The target was the small ribosomal subunit protein bS20 from Bradymonas sediminis.

Target sequence: MVPTHDSAKKRVRQNAKRRLRNKDIRTRLTNCARSFEKTLAEGDIDAASTAAAKVESVYNRAVSKGVIPKARAARKISRVNQRLNAAKNA

The starting design was a helical minibinder of 71 residues: PPLTEDERALLRRARRVVRKFRRRARRTGDPEALARVRAGYRLIRKVAAGKATEPEQDRLEYEVHDMLKED

Backbone model:
């Protein structure tokens, strides 16, 4: 029995909706990372510390929602913290 | 410079997932899906050459995730 044309169209629409919902999460990932880079480049260590905590929060939430792999998020968080610590000790 | 293990793991997953998605995209002839396949391979080449920025690696990761869910 061949699947109906309507079933395939429903799957395409559902996939598009999922991509749109995930776009908001991915935008938050991009924005928090940019904010950290900006505050670090400005030399504002207190703001960079706050931004690093935000990166950790947003990336962990994205892992919980299945948007990115846990290992990728852990590596990003680790690199952010290493760069913050380097800036504190300069 | 050699690729990191994270980059190598991403490439292995991405090549497998994009290839499978390409077969489906070619069967359906969907122009949007075919465009996504082309964009995916462009990112794969950048990562393989060691020239992908972190946001570009993330973009490839996101696309691979979406293609898997649409399989």

The site on the target was strongly basic. One helical stretch presented Arg18, Arg19 and Arg26, another presented Arg72, Arg75, Lys76 and Arg79, and a loop from Gly66 to Pro69 offered backbone groups and nonpolar surface. The binder met this site mainly through its third helix. Whether a change strengthened binding, weakened it or left it intact was assessed by computation, and the structures were likewise computed rather than measured.

The first mutant changed binder Glu54 to Gln and came out behind in the prediction. This third-helix glutamate had formed salt bridges with target Lys76 and Arg79. Glutamine is similar in size but neutral, which suggested that the negative charge mattered.

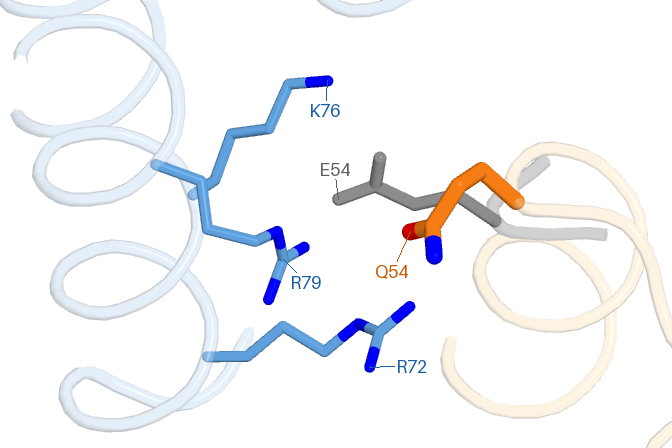
Glu54 to Gln, overlaid on the earlier pose near target Arg72, Lys76 and Arg79, with the old side chain gray, the new one orange and target residues blue. Only one of the repeated predictions is pictured each time, with dashes for its possible hydrogen bonds; a bond that most other predictions lack is treated as absent in the text.

Changing Asp66 to Met, further along the same helix, greatly reduced predicted binding. The aspartate had rested against target Arg19 and paired with Arg26. No reliable complex emerged for the mutant, but a nonpolar side chain probably made a poor partner for these arginines.

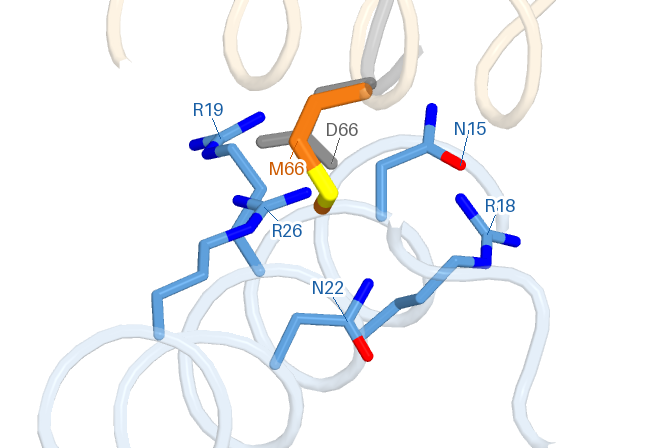
Asp66 to Met, overlaid on the earlier pose near target Arg19, Asn22 and Arg26.

A mutant combining Asp6 to Gly, Arg13 to Gly, His65 to Gln and Glu70 to Tyr fell far behind in the prediction. It gave up the salt bridges from Asp6 to target Arg72 and Arg75 and from Glu70 to target Arg19, and replaced a histidine that had hydrogen-bonded to the target loop. The glycines may also have loosened the first helix, so no single cause could be assigned.

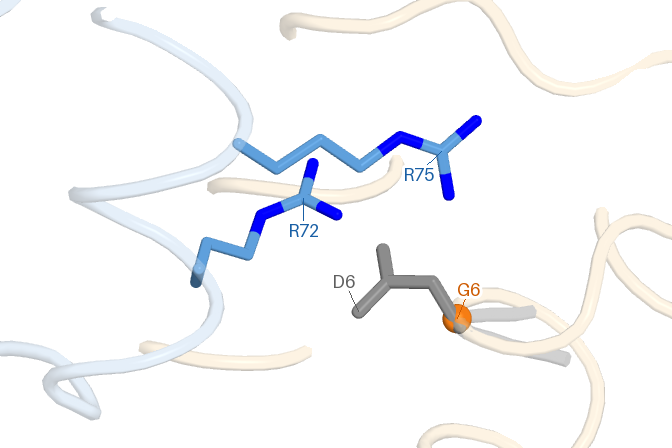
Asp6 to Gly, overlaid on the earlier pose near target Arg72 and Arg75.

With Arg13 changed to Trp, the modelled interaction became weaker. This first-helix arginine had only grazed target Pro69, so its contacts did little to explain the result. The bulky indole ring may have been hard to accommodate.

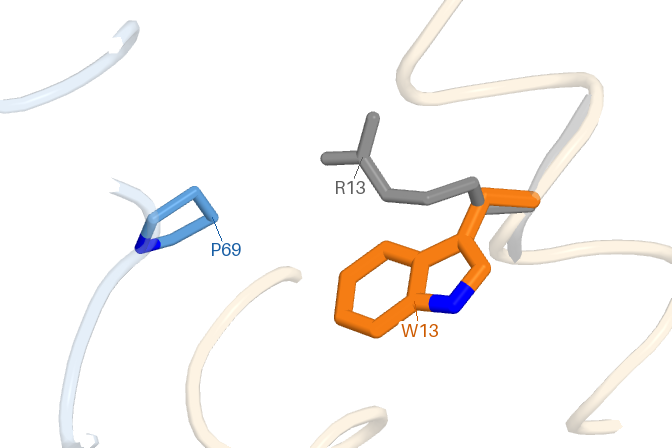
Arg13 to Trp, overlaid on the earlier pose near target Pro69.

Asp6 to Glu together with Glu54 to Asn was expected to reduce affinity. Position 6 kept the charge that had paired with target Arg72 and Arg75, whereas position 54 lost the charge facing target Lys76 and Arg79. The earlier glutamine mutant made position 54 the likelier cause, although neither change was isolated here.

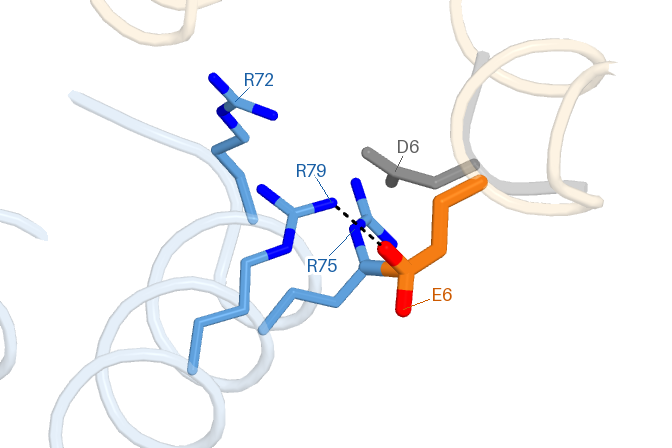
Asp6 to Glu, with target Arg72, Arg75 and Arg79.

The next mutant carried Arg36 to Ala, Glu54 to Arg, Tyr62 to Ile and Glu70 to Ala, and was predicted to bind much more weakly. Binder Tyr62 had lain against target Arg26, Leu29 and Ile68, a surface that the shorter isoleucine might not span. Removing Arg36 could have eased repulsion from target Arg19, but the salt-bridging acids at positions 54 and 70 were lost at the same time.

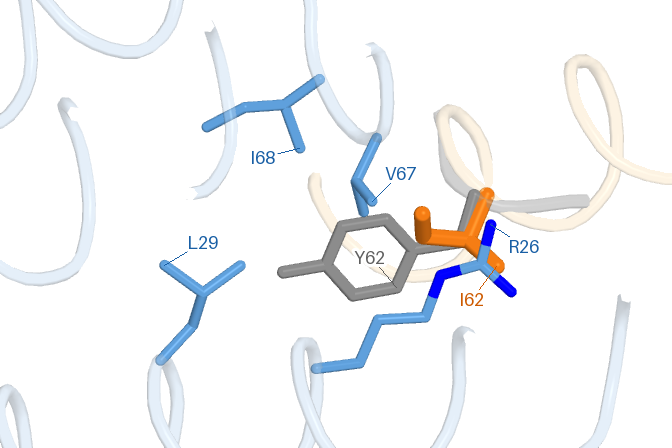
Tyr62 to Ile, overlaid on the earlier pose near target Arg26, Leu29, Val67 and Ile68.

Predicted binding dropped sharply when Asp58 was changed to Gln. From the third helix, the aspartate had formed a salt bridge with target Arg72. An amide can still accept hydrogen bonds from arginine, but that apparently did not make up for the charge.

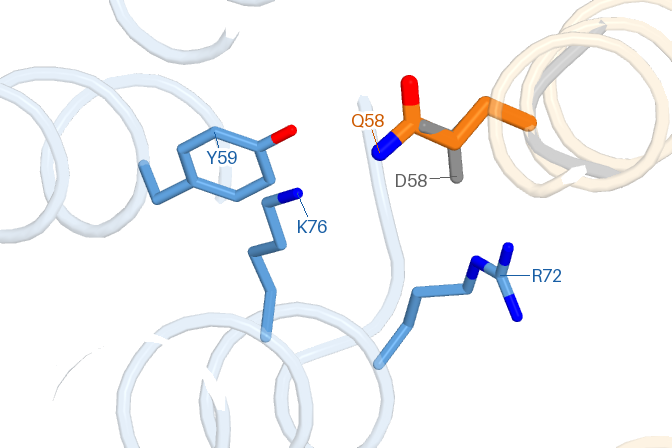
Asp58 to Gln, overlaid on the earlier pose near target Tyr59, Arg72 and Lys76.

Glu61 to Arg with Lys69 to His weakened the modelled interaction. Binder Glu61 had leaned on target Pro69 and Arg72, and binder Lys69 on target Arg18. A new positive charge near Arg72 was plausibly unfavorable, though the histidine could also have contributed.

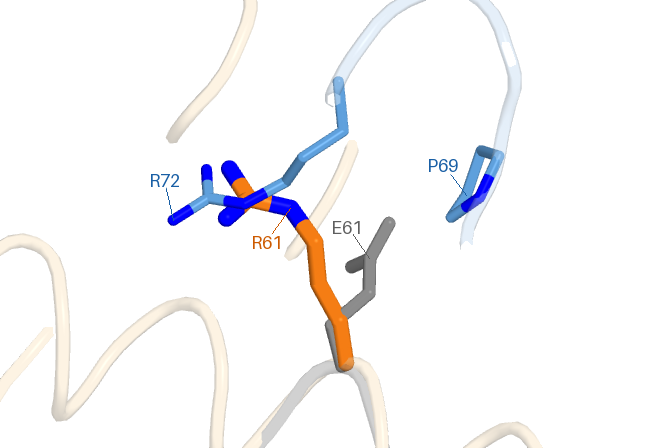
Glu61 to Arg, overlaid on the earlier pose near target Pro69 and Arg72.

The pairing of Glu32 to Arg and Glu70 to Gln was expected to reduce affinity greatly. These glutamates, on the second and third helices, had both formed salt bridges with target Arg19. Reversing one charge and neutralizing the other probably turned an attractive patch into a repulsive one.

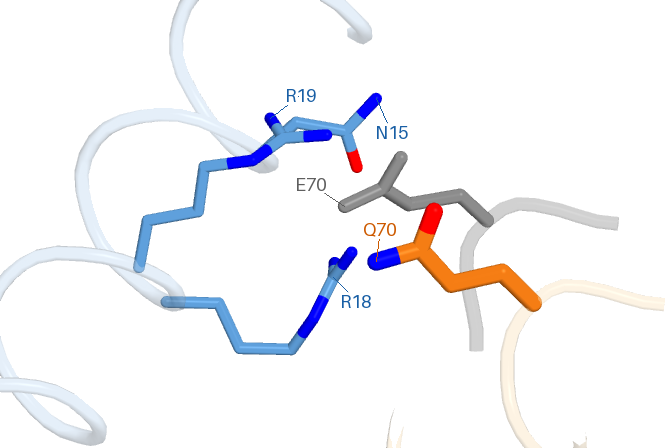
Glu70 to Gln, with target Asn15, Arg18 and Arg19.

Changing Asp58 to Arg left the mutant far behind in the prediction. The acidic partner of target Arg72 had become a longer residue of like charge. Since neutral glutamine had also been very costly, loss of the carboxylate may have been enough, even without repulsion.

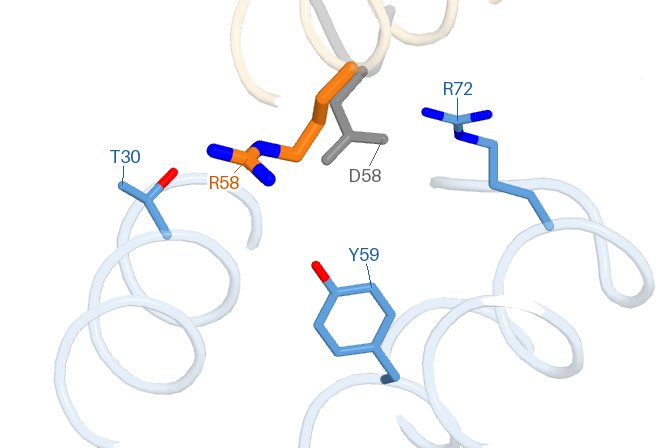
Asp58 to Arg, overlaid on the earlier pose near target Thr30, Tyr59 and Arg72.

A mutant with Asp58 to Gly, Glu61 to Asp, Asp66 to Val and Lys69 to Val was predicted to bind far more weakly. It removed the acids at positions 58 and 66, which had paired with target Arg72 and Arg26, respectively. Glycine and valine are also poor helix formers, so the third helix itself may have suffered.

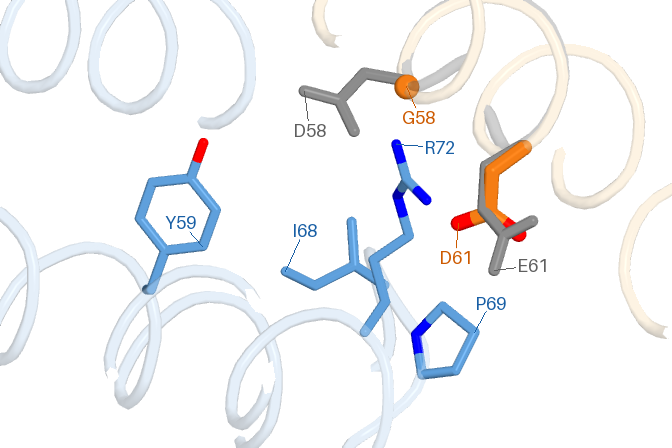
Glu61 to Asp and Asp58 to Gly, overlaid on the earlier pose near target Tyr59, Pro69 and Arg72.

Changing His65 to Asp improved predicted binding, and this mutant replaced the starting sequence as the working design. The histidine had touched target Gly66 and Val67 and hydrogen-bonded to the Gly66 backbone. The aspartate instead formed a salt bridge with target Arg72, a plausible source of the gain. Elsewhere, binder Glu61 gained a bridge to target Arg72 and binder Glu70 one to target Arg18. In exchange, binder Asp6 lost its hold on target Arg72 and Arg75, and binder Arg13 came close to the like charge of Arg72.

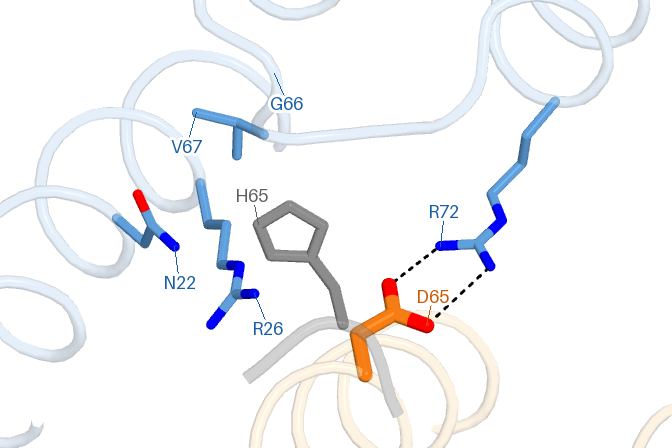
His65 to Asp, with target Gly66, Val67 and Arg72.

On this background, Glu32 to Asp with Asp58 to Phe made the modelled interaction much weaker. The shorter acid at position 32 may have struggled to reach target Arg19. Binder Asp58 now only brushed target Tyr59, so its contacts explained little, although the result agreed with its earlier sensitivity to replacement.

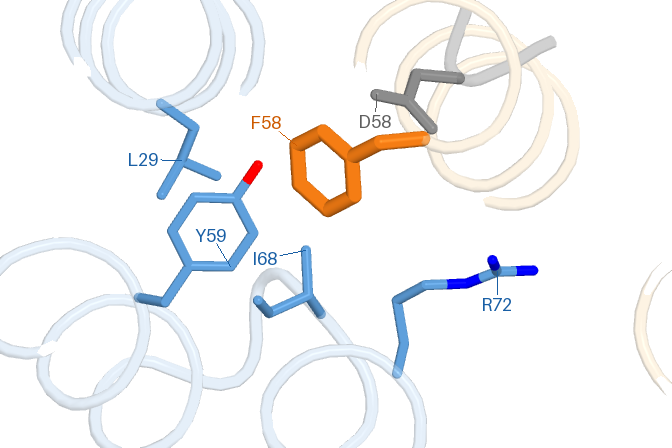
Asp58 to Phe, with target Leu29, Tyr59, Ile68 and Arg72.

Asp6 to Glu and Leu10 to Val, both in the first helix, came out ahead in the prediction and were carried forward. Asp6 had been left without a stable partner, whereas the longer glutamate reached target Arg79 in a salt bridge. Neither residue at position 10 made lasting contact with the target. The new bridge was the more evident explanation, but an indirect effect of the valine remained possible.

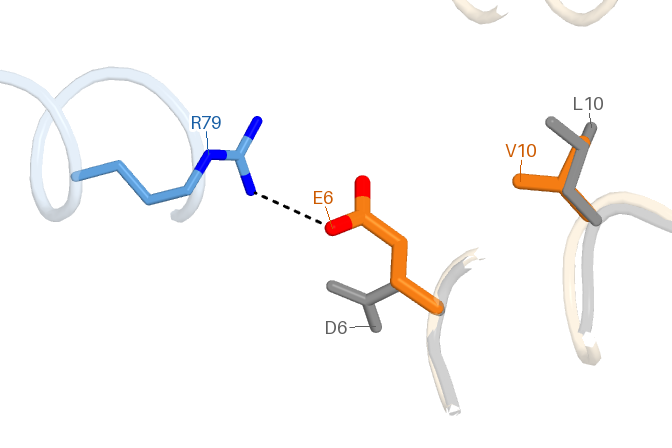
Asp6 to Glu and Leu10 to Val, with target Arg79.

A mutant combining Ala9 to Glu, Val64 to Ala, Asp65 to Met and Lys69 to Gln was predicted to bind more tightly and became the working design. The binder shifted on the target, and Glu9 formed a salt bridge with target Arg75 where alanine had made no lasting contact. Met65 traded the aspartate's bridge to target Arg72 for packing along the target loop from Gly66 to Pro69, a surface suited to a flexible nonpolar chain.

Binder Lys69 had held a positive charge beside target Arg18. Neutral glutamine kept the packing there and hydrogen-bonded to target Asn22 and the backbone of target Lys65 and Gly66, with a further backbone hydrogen bond to Arg18. Position 64 stayed out of steady contact. Better packing, new polar bonds and less repulsion could all have helped, and their shares could not be separated.

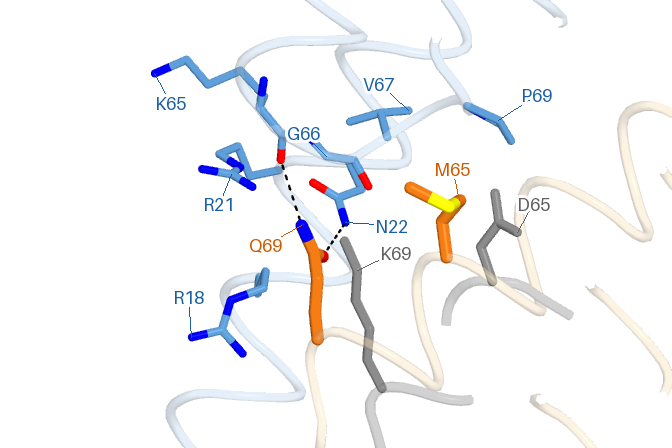
Lys69 to Gln and Asp65 to Met, with target Arg18, Asn22, Lys65, Gly66, Val67 and Pro69.

Arg36 to Ser with Glu63 to Ala greatly reduced predicted binding. Binder Arg36, on the second helix, had lain against target Arg19 despite their like charges, while Glu63 had no persistent partner on the target. Serine would have shed both the repulsion and the packing, and the contacts did not reveal which change was responsible.

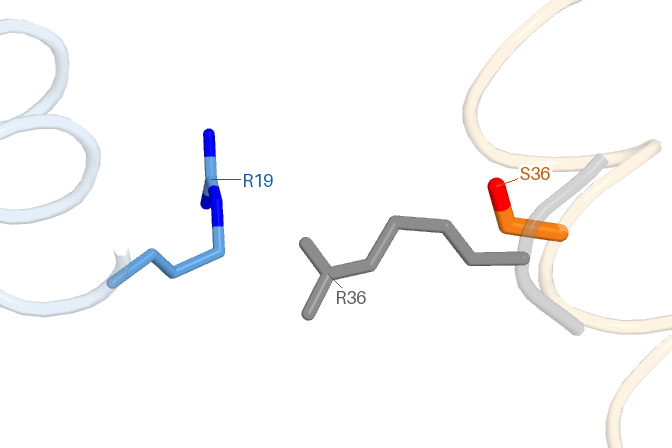
Arg36 to Ser, overlaid on the earlier pose near target Arg19.

Together, Asp58 to Gln, Glu61 to Trp, Met65 to Leu and Asp66 to Asn were expected to lower affinity severely. In the working design, Asp58 again paired with target Arg72, and Asp66 engaged target Asn22 and Arg26. Neutralizing both was a likely cost, though the bulky tryptophan and branched leucine might also have disturbed packing on the target loop.

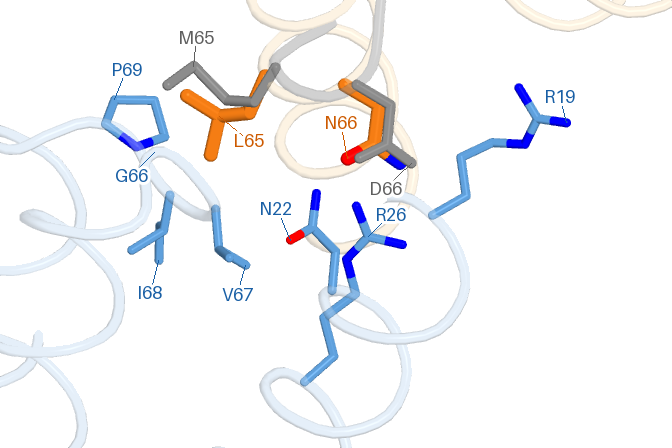
Met65 to Leu and Asp66 to Asn, overlaid on the earlier pose near target Asn22, Arg26 and Gly66 to Pro69.

Glu63 to Ala on its own came out far behind in the prediction. Target contacts could not explain this, since the glutamate had no steady ones; it may have supported the binder's fold or its overall charge balance. Because this change alone produced a large loss, the earlier paired mutant said little about binder Arg36.

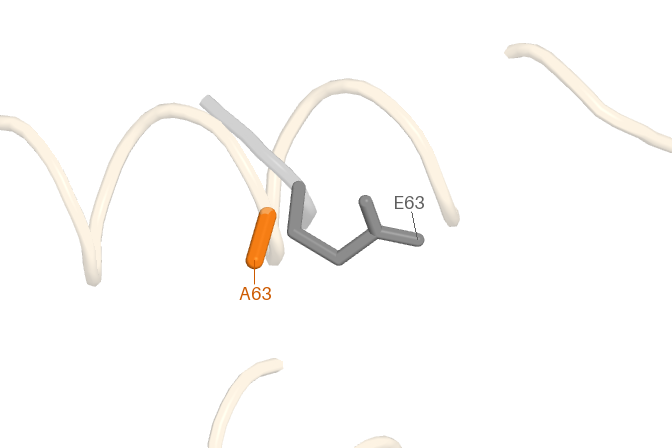
Glu63 to Ala, with no target residue near enough to be drawn.

When Glu54 was changed to Pro, the modelled interaction became much weaker. The glutamate had formed salt bridges with target Arg72 and Arg79 and a backbone hydrogen bond with Arg72, whereas proline kept no stable contact. Lacking both a charge and a backbone NH, it probably forfeited these bonds and may have distorted the third helix.

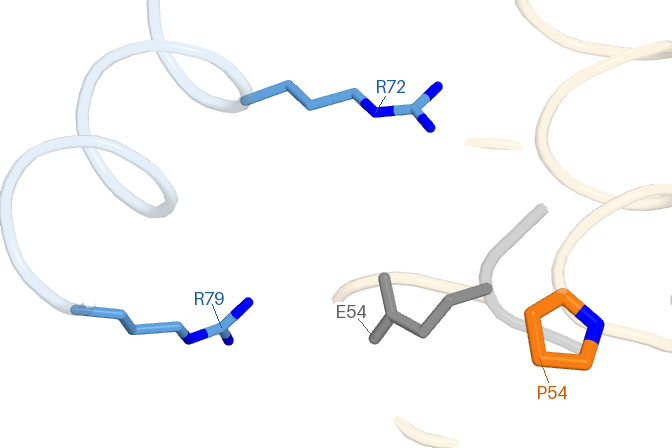
Glu54 to Pro, with target Arg72 and Arg79.

The best design overall thus carried Asp6 to Glu, Ala9 to Glu, Leu10 to Val, Val64 to Ala, His65 to Met and Lys69 to Gln. It came out far ahead of the starting design in the prediction, and its interface was modelled with confidence.

Final sequence: PPLTEEEREVLRRARRVVRKFRRRARRTGDPEALARVRAGYRLIRKVAAGKATEPEQDRLEYEAMDMLQED

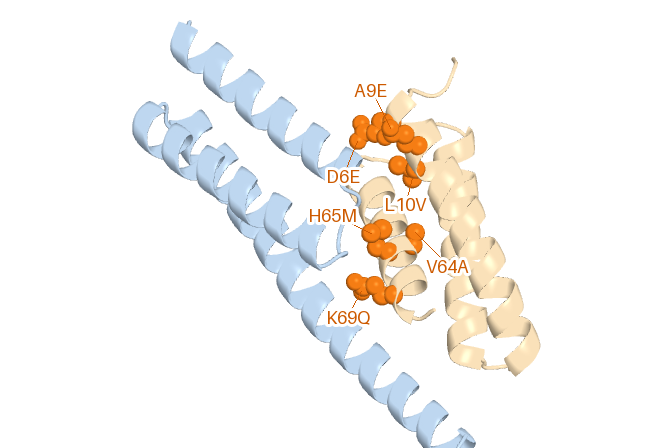
The final complex, with the target pale blue, the binder pale orange and the side chains that differ from the start as orange spheres.

Taken together, the predictions favored a binder that met the target's arginines with acids and covered its loop with uncharged side chains. Binder Glu6, Glu9, Glu54 and Asp58 served the cluster of target Arg72, Arg75 and Arg79, while binder Glu32, Asp66 and Glu70 served target Arg19 and Arg26. Single changes gave the clearest support for the acids at positions 54, 58 and 66. Around the loop, the favored arrangement had Glu61 against target Pro69, an aromatic residue at position 62 against target Leu29 and Ile68, a flexible nonpolar chain at position 65 and a neutral hydrogen-bonding amide at position 69, although these preferences rested on combined changes.

The predictions argued against neutralizing or reversing the acids at positions 54, 58 and 66, against stripping target Arg19 of its acidic partners, and against tryptophan at position 13 or proline at position 54. They also favored keeping binder Glu63, even though it made no steady contact with the target.